Researcher: What surface of the target does this minibinder cover?

Modeller: It covers strands and neighbouring loops, with several acidic side chains and some leucines, on an Immunity protein 63 domain-containing protein from Verrucomicrobiota. All structures and binding effects here are computed, not measured.

Researcher: The target sequence is MDLYHTTDMDGVSELNPDEARMEQLIAQLDMPHFEEADHPDLSLVHDPSGWTLTLYPSGIVTYENLEDEDDQPRFMTGILRAKALQLWKSLARGDIEGLNGLPWLRDEV

The 73-residue starting binder is LRKIYRRLKFIARESLEQADTPEIYDAFEPLYDKLEKLIEESGSPELRELFDYYYARFRARRKEFEAELAAAQ

Folding the sequences together gives this model.
């Protein structure tokens, strides 16, 4: 089995959460006071590859590799919660090729 | 090296605190193998020393877990 983990707004990690749990975590983005948390974002890491999807309340999603010191984050904007769940599910099952093929943007500054 | 350092610390913590089945212990082994290769490629003796420390702790904990499992059978 491939390990993956999520990290929530309080920095709490959870191994291999199922789809229902992912939905609960993603719903945190819309809770009152989420942006006041120390980490106002949610992430899922596919541990064998190090690829990571981070979700923000604004609808920004970033995609980066935690094991590549030179990797700069890619991002998309306007990502609705249902799409964010699908992206997390794709990463959790190790579909790196599919994720890499999406129309990511890069920070130019 | 900061990303690799943070990754090692995280893998070590999770494997020592959250591994509780033979399947999960097995799944952490290739993560440590990949970390070792990344650290070897980095050429950092400090990261190598830290890796050896955490991997030894992981192996010791796994041995204890296997003994506990055998005793419960």
């Amino acid at each position: 089995m491939d390990l993956y983990h999520t990290t929530d707004m309080d920095g709490v990690s959870e191994l291999n959460p199922d789809e229902a749990r992912m939905e609960q975590l993603i719903a945190q983005l819309d809770m009152p006071h989420f942006e006041e948390a120390d980490h106002p974002d949610l992430s899922l890491v596919h541990d064998p590859s190090g690829w990571t999807l981070t979700l923000y309340p604004s609808g920004i999603v970033t995609y980066e590799n935690l094991e590549d010191e030179d990797d700069q984050p890619r991002f998309m904007t306007g990502i609705l919660r249902a799409k964010a769940l699908q992206l997390w599910k794709s990463l959790a099952r190790g579909d790196i090729e599919g994720l890499n093929g999406l129309p990511w943007l890069r920070d130019e500054v | 090296l900061r990303k690799i350092y943070r990754r090692l610390k995280f893998i070590a913590r999770e494997s020592l605190e959250q591994a509780d089945t033979p399947e999960i212990y097995d799944a952490f082994e290739p993560l440590y193998d990949k970390l070792e290769k990344l650290i070897e490629e980095s050429g950092s003796p400090e990261l190598r020393e830290l890796f050896d420390y955490y991997y030894a702790r992981f192996r010791a904990r796994r041995k204890e877990f296997e003994a506990e499992l055998a005793a419960a059978q």

What does Glu14Leu, in the binder's first helix, do?

Modeller: It is predicted to bind more tightly and is kept, since each trial builds on the best design so far. Glutamate hydrogen-bonds to target Ser13, whereas leucine rests against both Ser13 and His5. This strand surface seems to suit nonpolar packing.

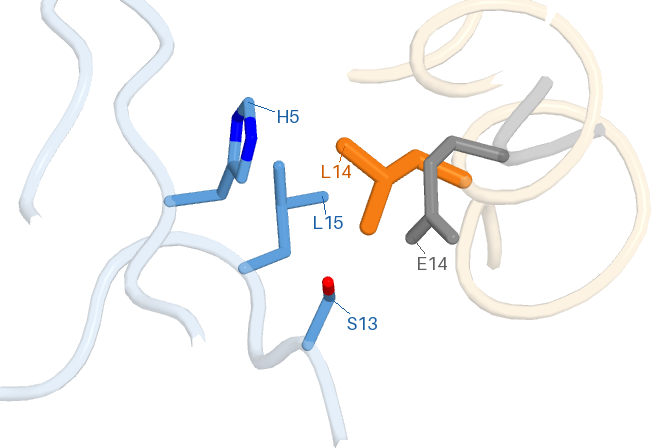
Glu14Leu near target His5, Ser13 and Leu15, with the old side chain gray, the new one orange and target residues blue. These views use one predicted model apiece and draw its polar contacts as dashes; the description keeps to bonds found in a majority of the models.

Researcher: And Ala27Met, in the second helix?

Modeller: Predicted binding is about the same, so alanine stays. Alanine touches target Leu3, and methionine also reaches target Met1 and Asp2, but the extra contact brings no evident benefit.

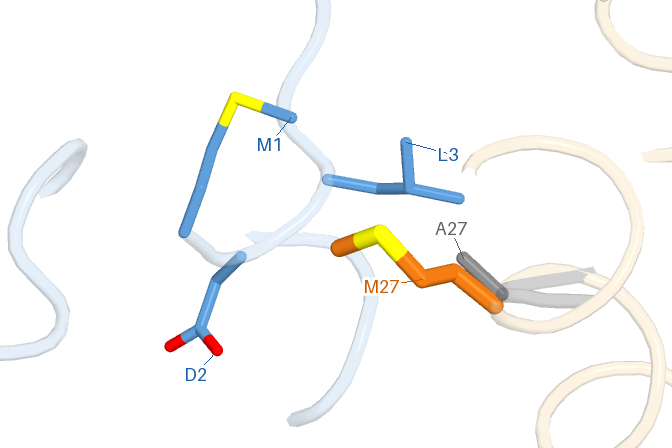
Ala27Met beside target Met1, Asp2 and Leu3.

Researcher: What about Arg7Gln, in the first helix?

Modeller: The modelled interaction gets weaker. Arginine forms salt bridges with target Asp47 and Glu67. Neutral glutamine hydrogen-bonds to the backbone of target Leu66, which apparently cannot make up for the lost charge pairing.

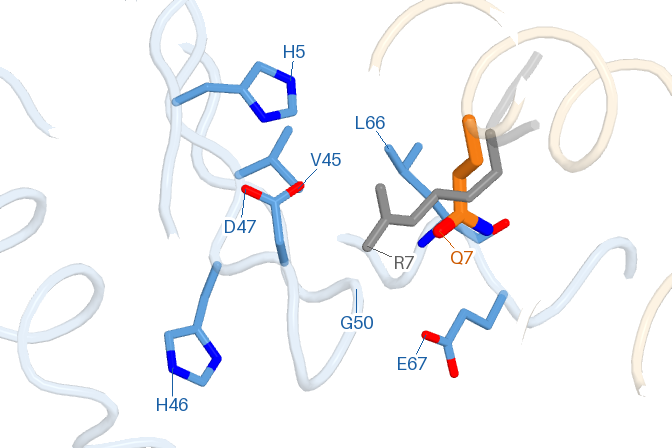
Arg7Gln with target Asp47, Leu66 and Glu67.

Researcher: How does Arg2His fare, where that helix begins?

Modeller: It leaves predicted binding essentially unchanged, and arginine stays. Either residue only grazes target Glu69.

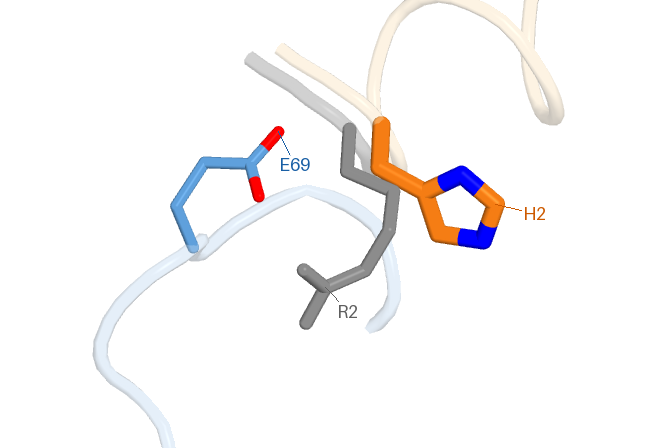
Arg2His near target Glu69.

Researcher: What happens with Leu38Arg, in the second helix?

Modeller: This is a better predicted binder, and the swap carries forward. Leucine simply lies against target Glu67. Arginine keeps that contact, forms salt bridges with target Glu67 and Glu69, and hydrogen-bonds to the target's Leu66 backbone. Its positive charge probably complements this acidic loop, although binder Lys34 loses its own bridge to Glu67.

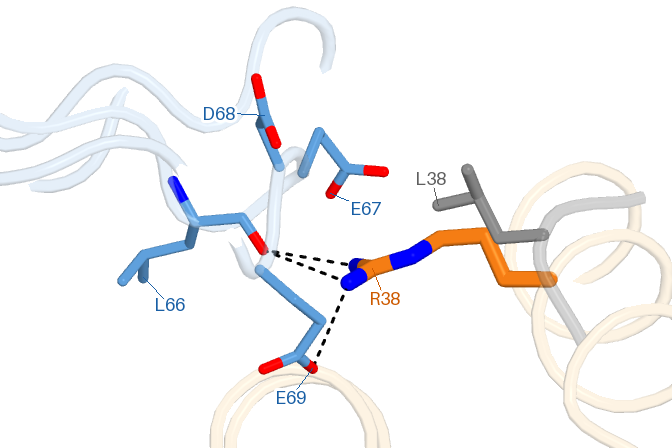
Leu38Arg beside the target loop from Leu66 to Glu69.

Researcher: And Leu31Lys, on the same helix?

Modeller: It is predicted to bind far more weakly. Leucine sits against target Asp47, but the lysine variant cannot be placed reliably, so its contacts are unknown. A nearby acid evidently does not guarantee that a positive charge will fit.

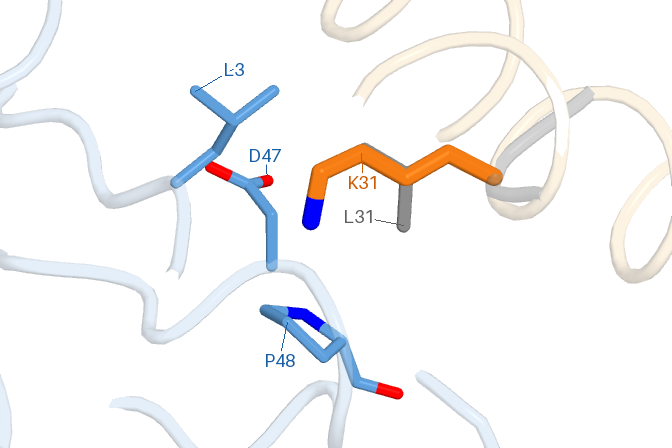
Leu31Lys overlaid on the earlier design's pose, with target Leu3, Asp47 and Pro48.

Researcher: What does Lys34Glu do, one turn along?

Modeller: The modelled interaction gets much weaker. Lysine hydrogen-bonds to the backbone of target Pro48, while the glutamate variant has no dependable bound arrangement. Repulsion from nearby target Glu67 is one plausible cause.

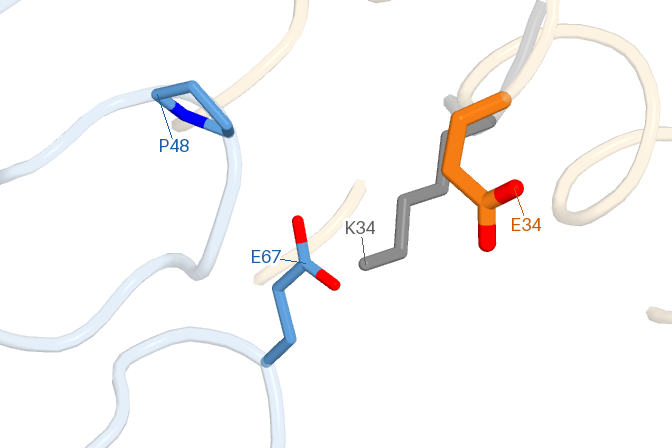
Lys34Glu with target Pro48 and Glu67.

Researcher: How about Phe10Asp, in the first helix?

Modeller: The modelled interaction gets stronger, so Asp10 joins Leu14 and Arg38 in the best design so far. Phenylalanine leans on target His5, and aspartate keeps that contact while adding a hydrogen bond to it. That polar pairing may explain the gain.

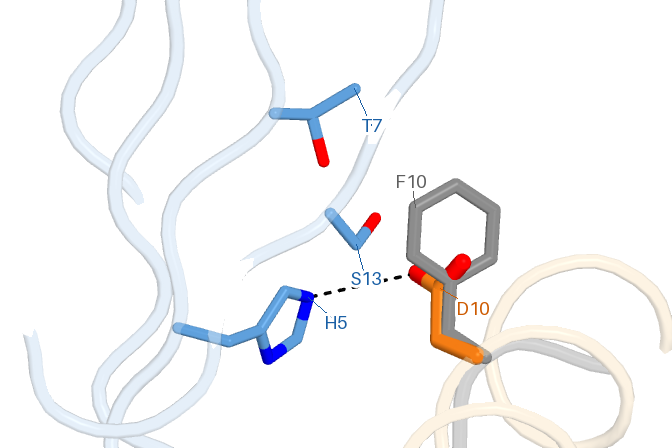
Phe10Asp near target His5, Thr7 and Ser13.

Researcher: What comes of Arg7Lys?

Modeller: It is a far poorer predicted binder. Lysine retains the salt bridge and backbone hydrogen bond to target Asp47, but loses contact with target Glu67 and Leu66. Binder Arg38 also loses its bridge to Glu67. Charge alone seems insufficient, perhaps because spanning both acids takes arginine's broad tip.

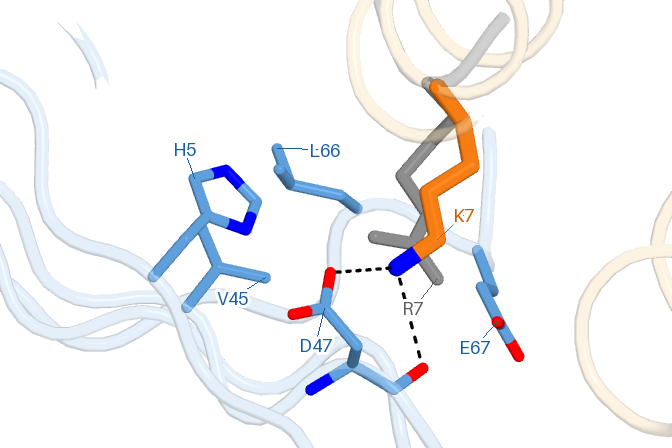
Arg7Lys with target Asp47, Leu66 and Glu67.

Researcher: And Leu14His?

Modeller: That variant is predicted to bind much more weakly. Leucine now covers target His5, Ser13, Glu14 and Leu15. Histidine gains a hydrogen bond to Ser13 but loses the latter two contacts. As with the original glutamate, this bond appears less valuable than leucine's packing.

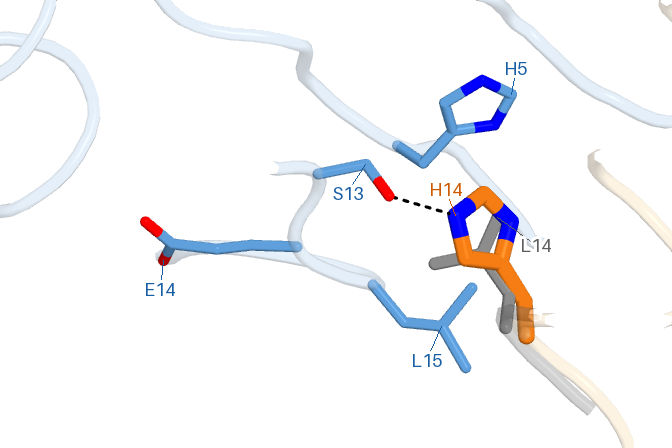
Leu14His against target His5, Ser13, Glu14 and Leu15.

Researcher: What about Leu1His, at the binder's tip?

Modeller: The modelled interaction holds roughly steady, and leucine stays. Both residues merely brush target Glu69.

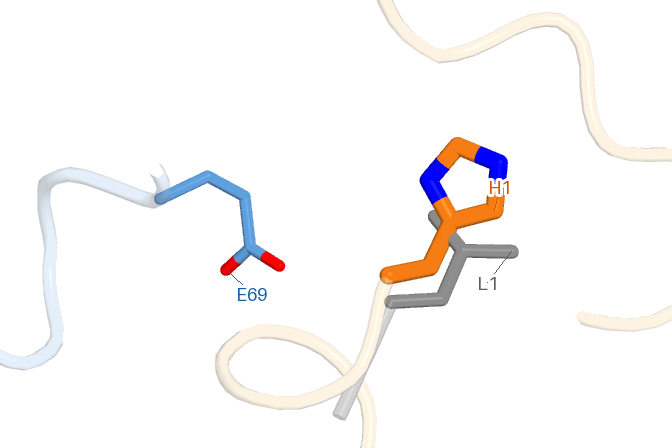
Leu1His near target Glu69.

Researcher: And Ile4Val, early in the first helix?

Modeller: It is a comparable predicted binder, so isoleucine remains. Both hydrogen-bond to target Glu69 through their backbone, which presumably makes the shorter side chain unimportant.

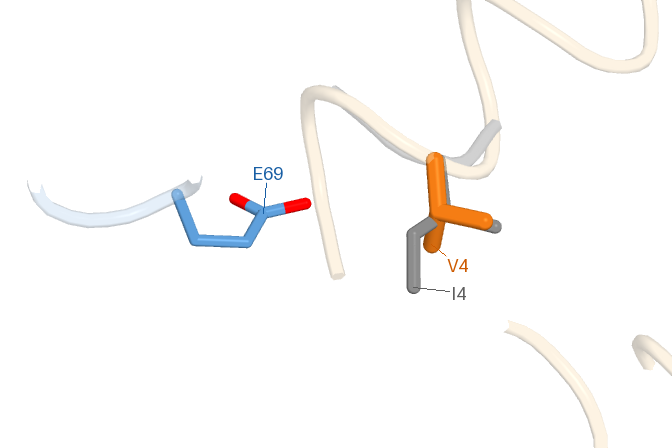
Ile4Val beside target Glu69.

Researcher: How does the Lys34Arg trial turn out?

Modeller: Predicted binding hardly moves, and lysine stays. In the best design so far, lysine only skims target Pro48. Arginine hydrogen-bonds to that residue's backbone and forms a salt bridge with target Glu67. The bridge may add little because binder Arg7 and Arg38 already engage that acid.

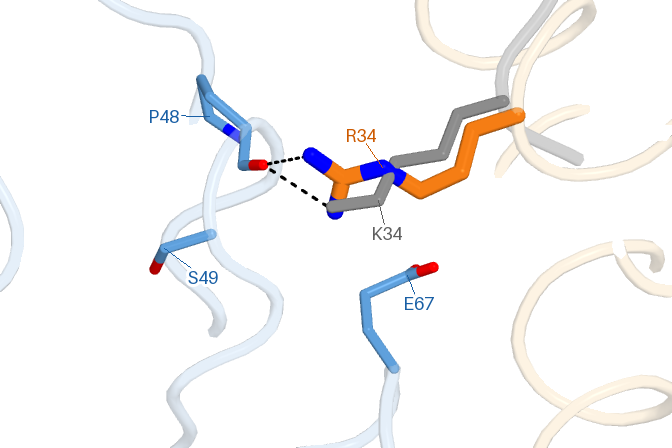
Lys34Arg with target Pro48, Ser49 and Glu67.

Researcher: What does Arg6His do, in the first helix?

Modeller: It gives a poorer predicted binder. Arginine hydrogen-bonds to target Ser43 and lies against target Leu66. Histidine holds no consistent contact, probably for lack of reach.

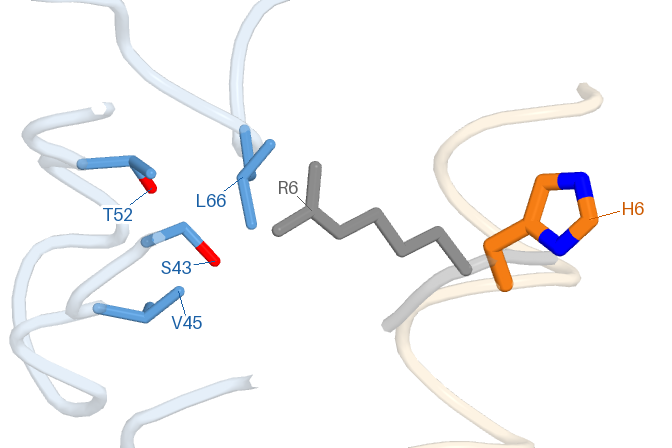
Arg6His near target Ser43, Val45, Thr52 and Leu66.

Researcher: And Arg38Lys?

Modeller: The modelled interaction gets weaker. Lysine still touches target Glu67 and hydrogen-bonds to its backbone, but arginine's salt bridges to target Glu67 and Glu69 disappear, as does its bond to the Leu66 backbone. Arginine's longer, forked side chain seems better able to hold several partners.

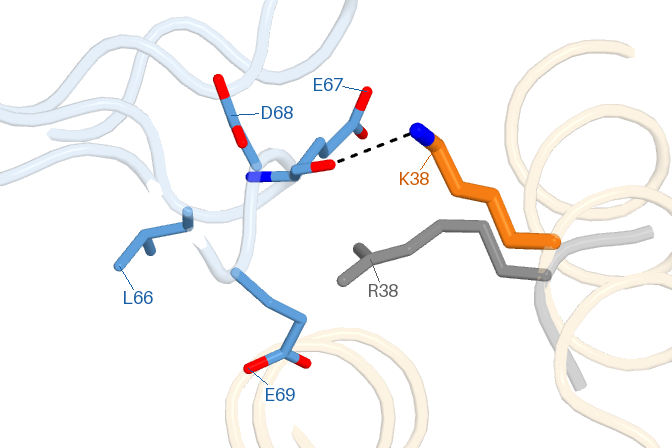
Arg38Lys beside the target loop from Leu66 to Glu69.

Researcher: What happens with Arg2Leu?

Modeller: It is predicted to bind more weakly. Leucine, like arginine, scarcely reaches target Glu69, and histidine is tolerated here, so direct contacts do not explain the result. Some packing by binder Arg6, Asp10 and Leu14 is lost, which could reflect an indirect effect.

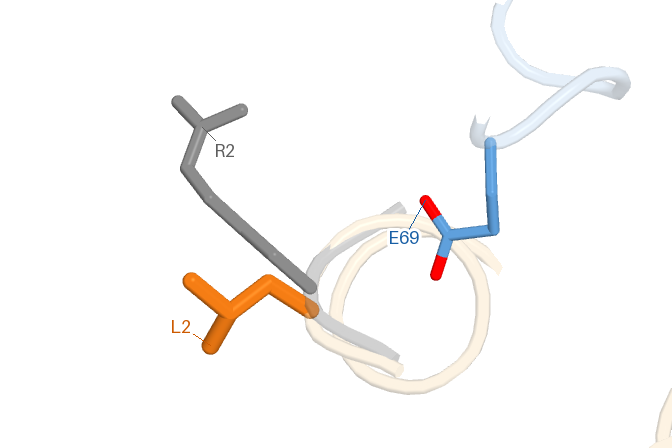
Arg2Leu near target Glu69.

Researcher: How about Gln18Thr, farther along the first helix?

Modeller: The result is a poorer predicted binder. Glutamine hydrogen-bonds to the backbone of target Ser13 and Leu15, while threonine keeps only the packing against Leu15. It is probably too short to make those bonds.

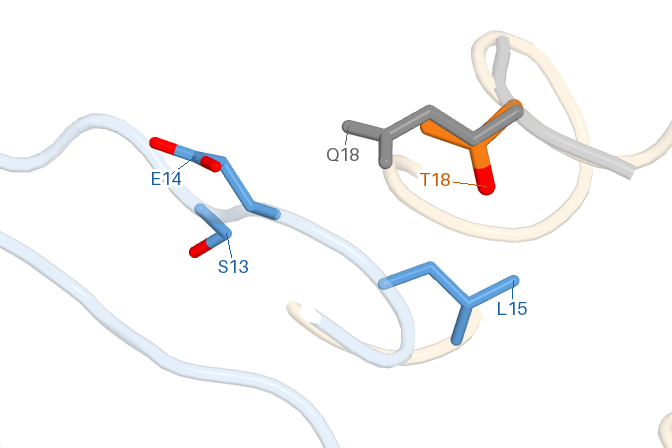
Gln18Thr with target Ser13, Glu14 and Leu15.

Researcher: And Leu31Asn, in the second helix?

Modeller: The modelled interaction gets far weaker. Asparagine touches target Asp47 just as leucine does, so that contact does not explain the drop. Together with the lysine result, this suggests the position needs a nonpolar side chain.

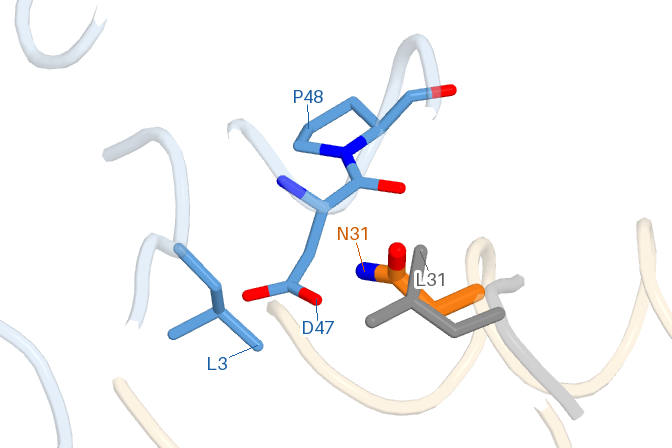
Leu31Asn near target Leu3, Asp47 and Pro48.

Researcher: Which design is best overall?

Modeller: The one carrying Glu14Leu, Leu38Arg and Phe10Asp. It is a far better predicted binder than the start, with a confidently modelled interface.

Its sequence is LRKIYRRLKDIARLSLEQADTPEIYDAFEPLYDKLEKRIEESGSPELRELFDYYYARFRARRKEFEAELAAAQ

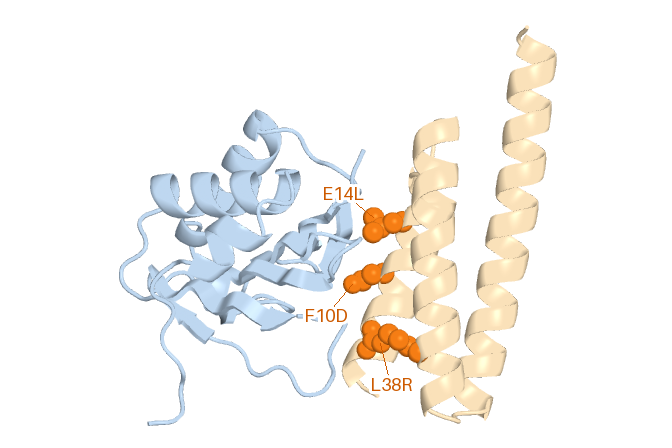
The whole final complex, with the target pale blue, the binder pale orange and the changed side chains Asp10, Leu14 and Arg38 as orange spheres.

Researcher: So what does this target want from a binder?

Modeller: The predictions favor arginine at binder positions 7 and 38, bridging the target's acidic loops, and at 6, reaching target Ser43. Over the strands, they favor binder Asp10 bonding to target His5, binder Leu14 for broad packing, and binder Gln18 for bonds to the target backbone. Leucine is preferred at 31. Binder Lys3 holds the acidic loop and Phe28 covers target leucines, though no swap tests either.

The predictions argue against shorter side chains at binder positions 6, 7, 18 and 38, even lysine at 7 or 38. They also disfavor polar residues at 14 or 31, glutamate at 34 and leucine at 2. Extra contacts from positions 27 and 34 bring no clear predicted gain.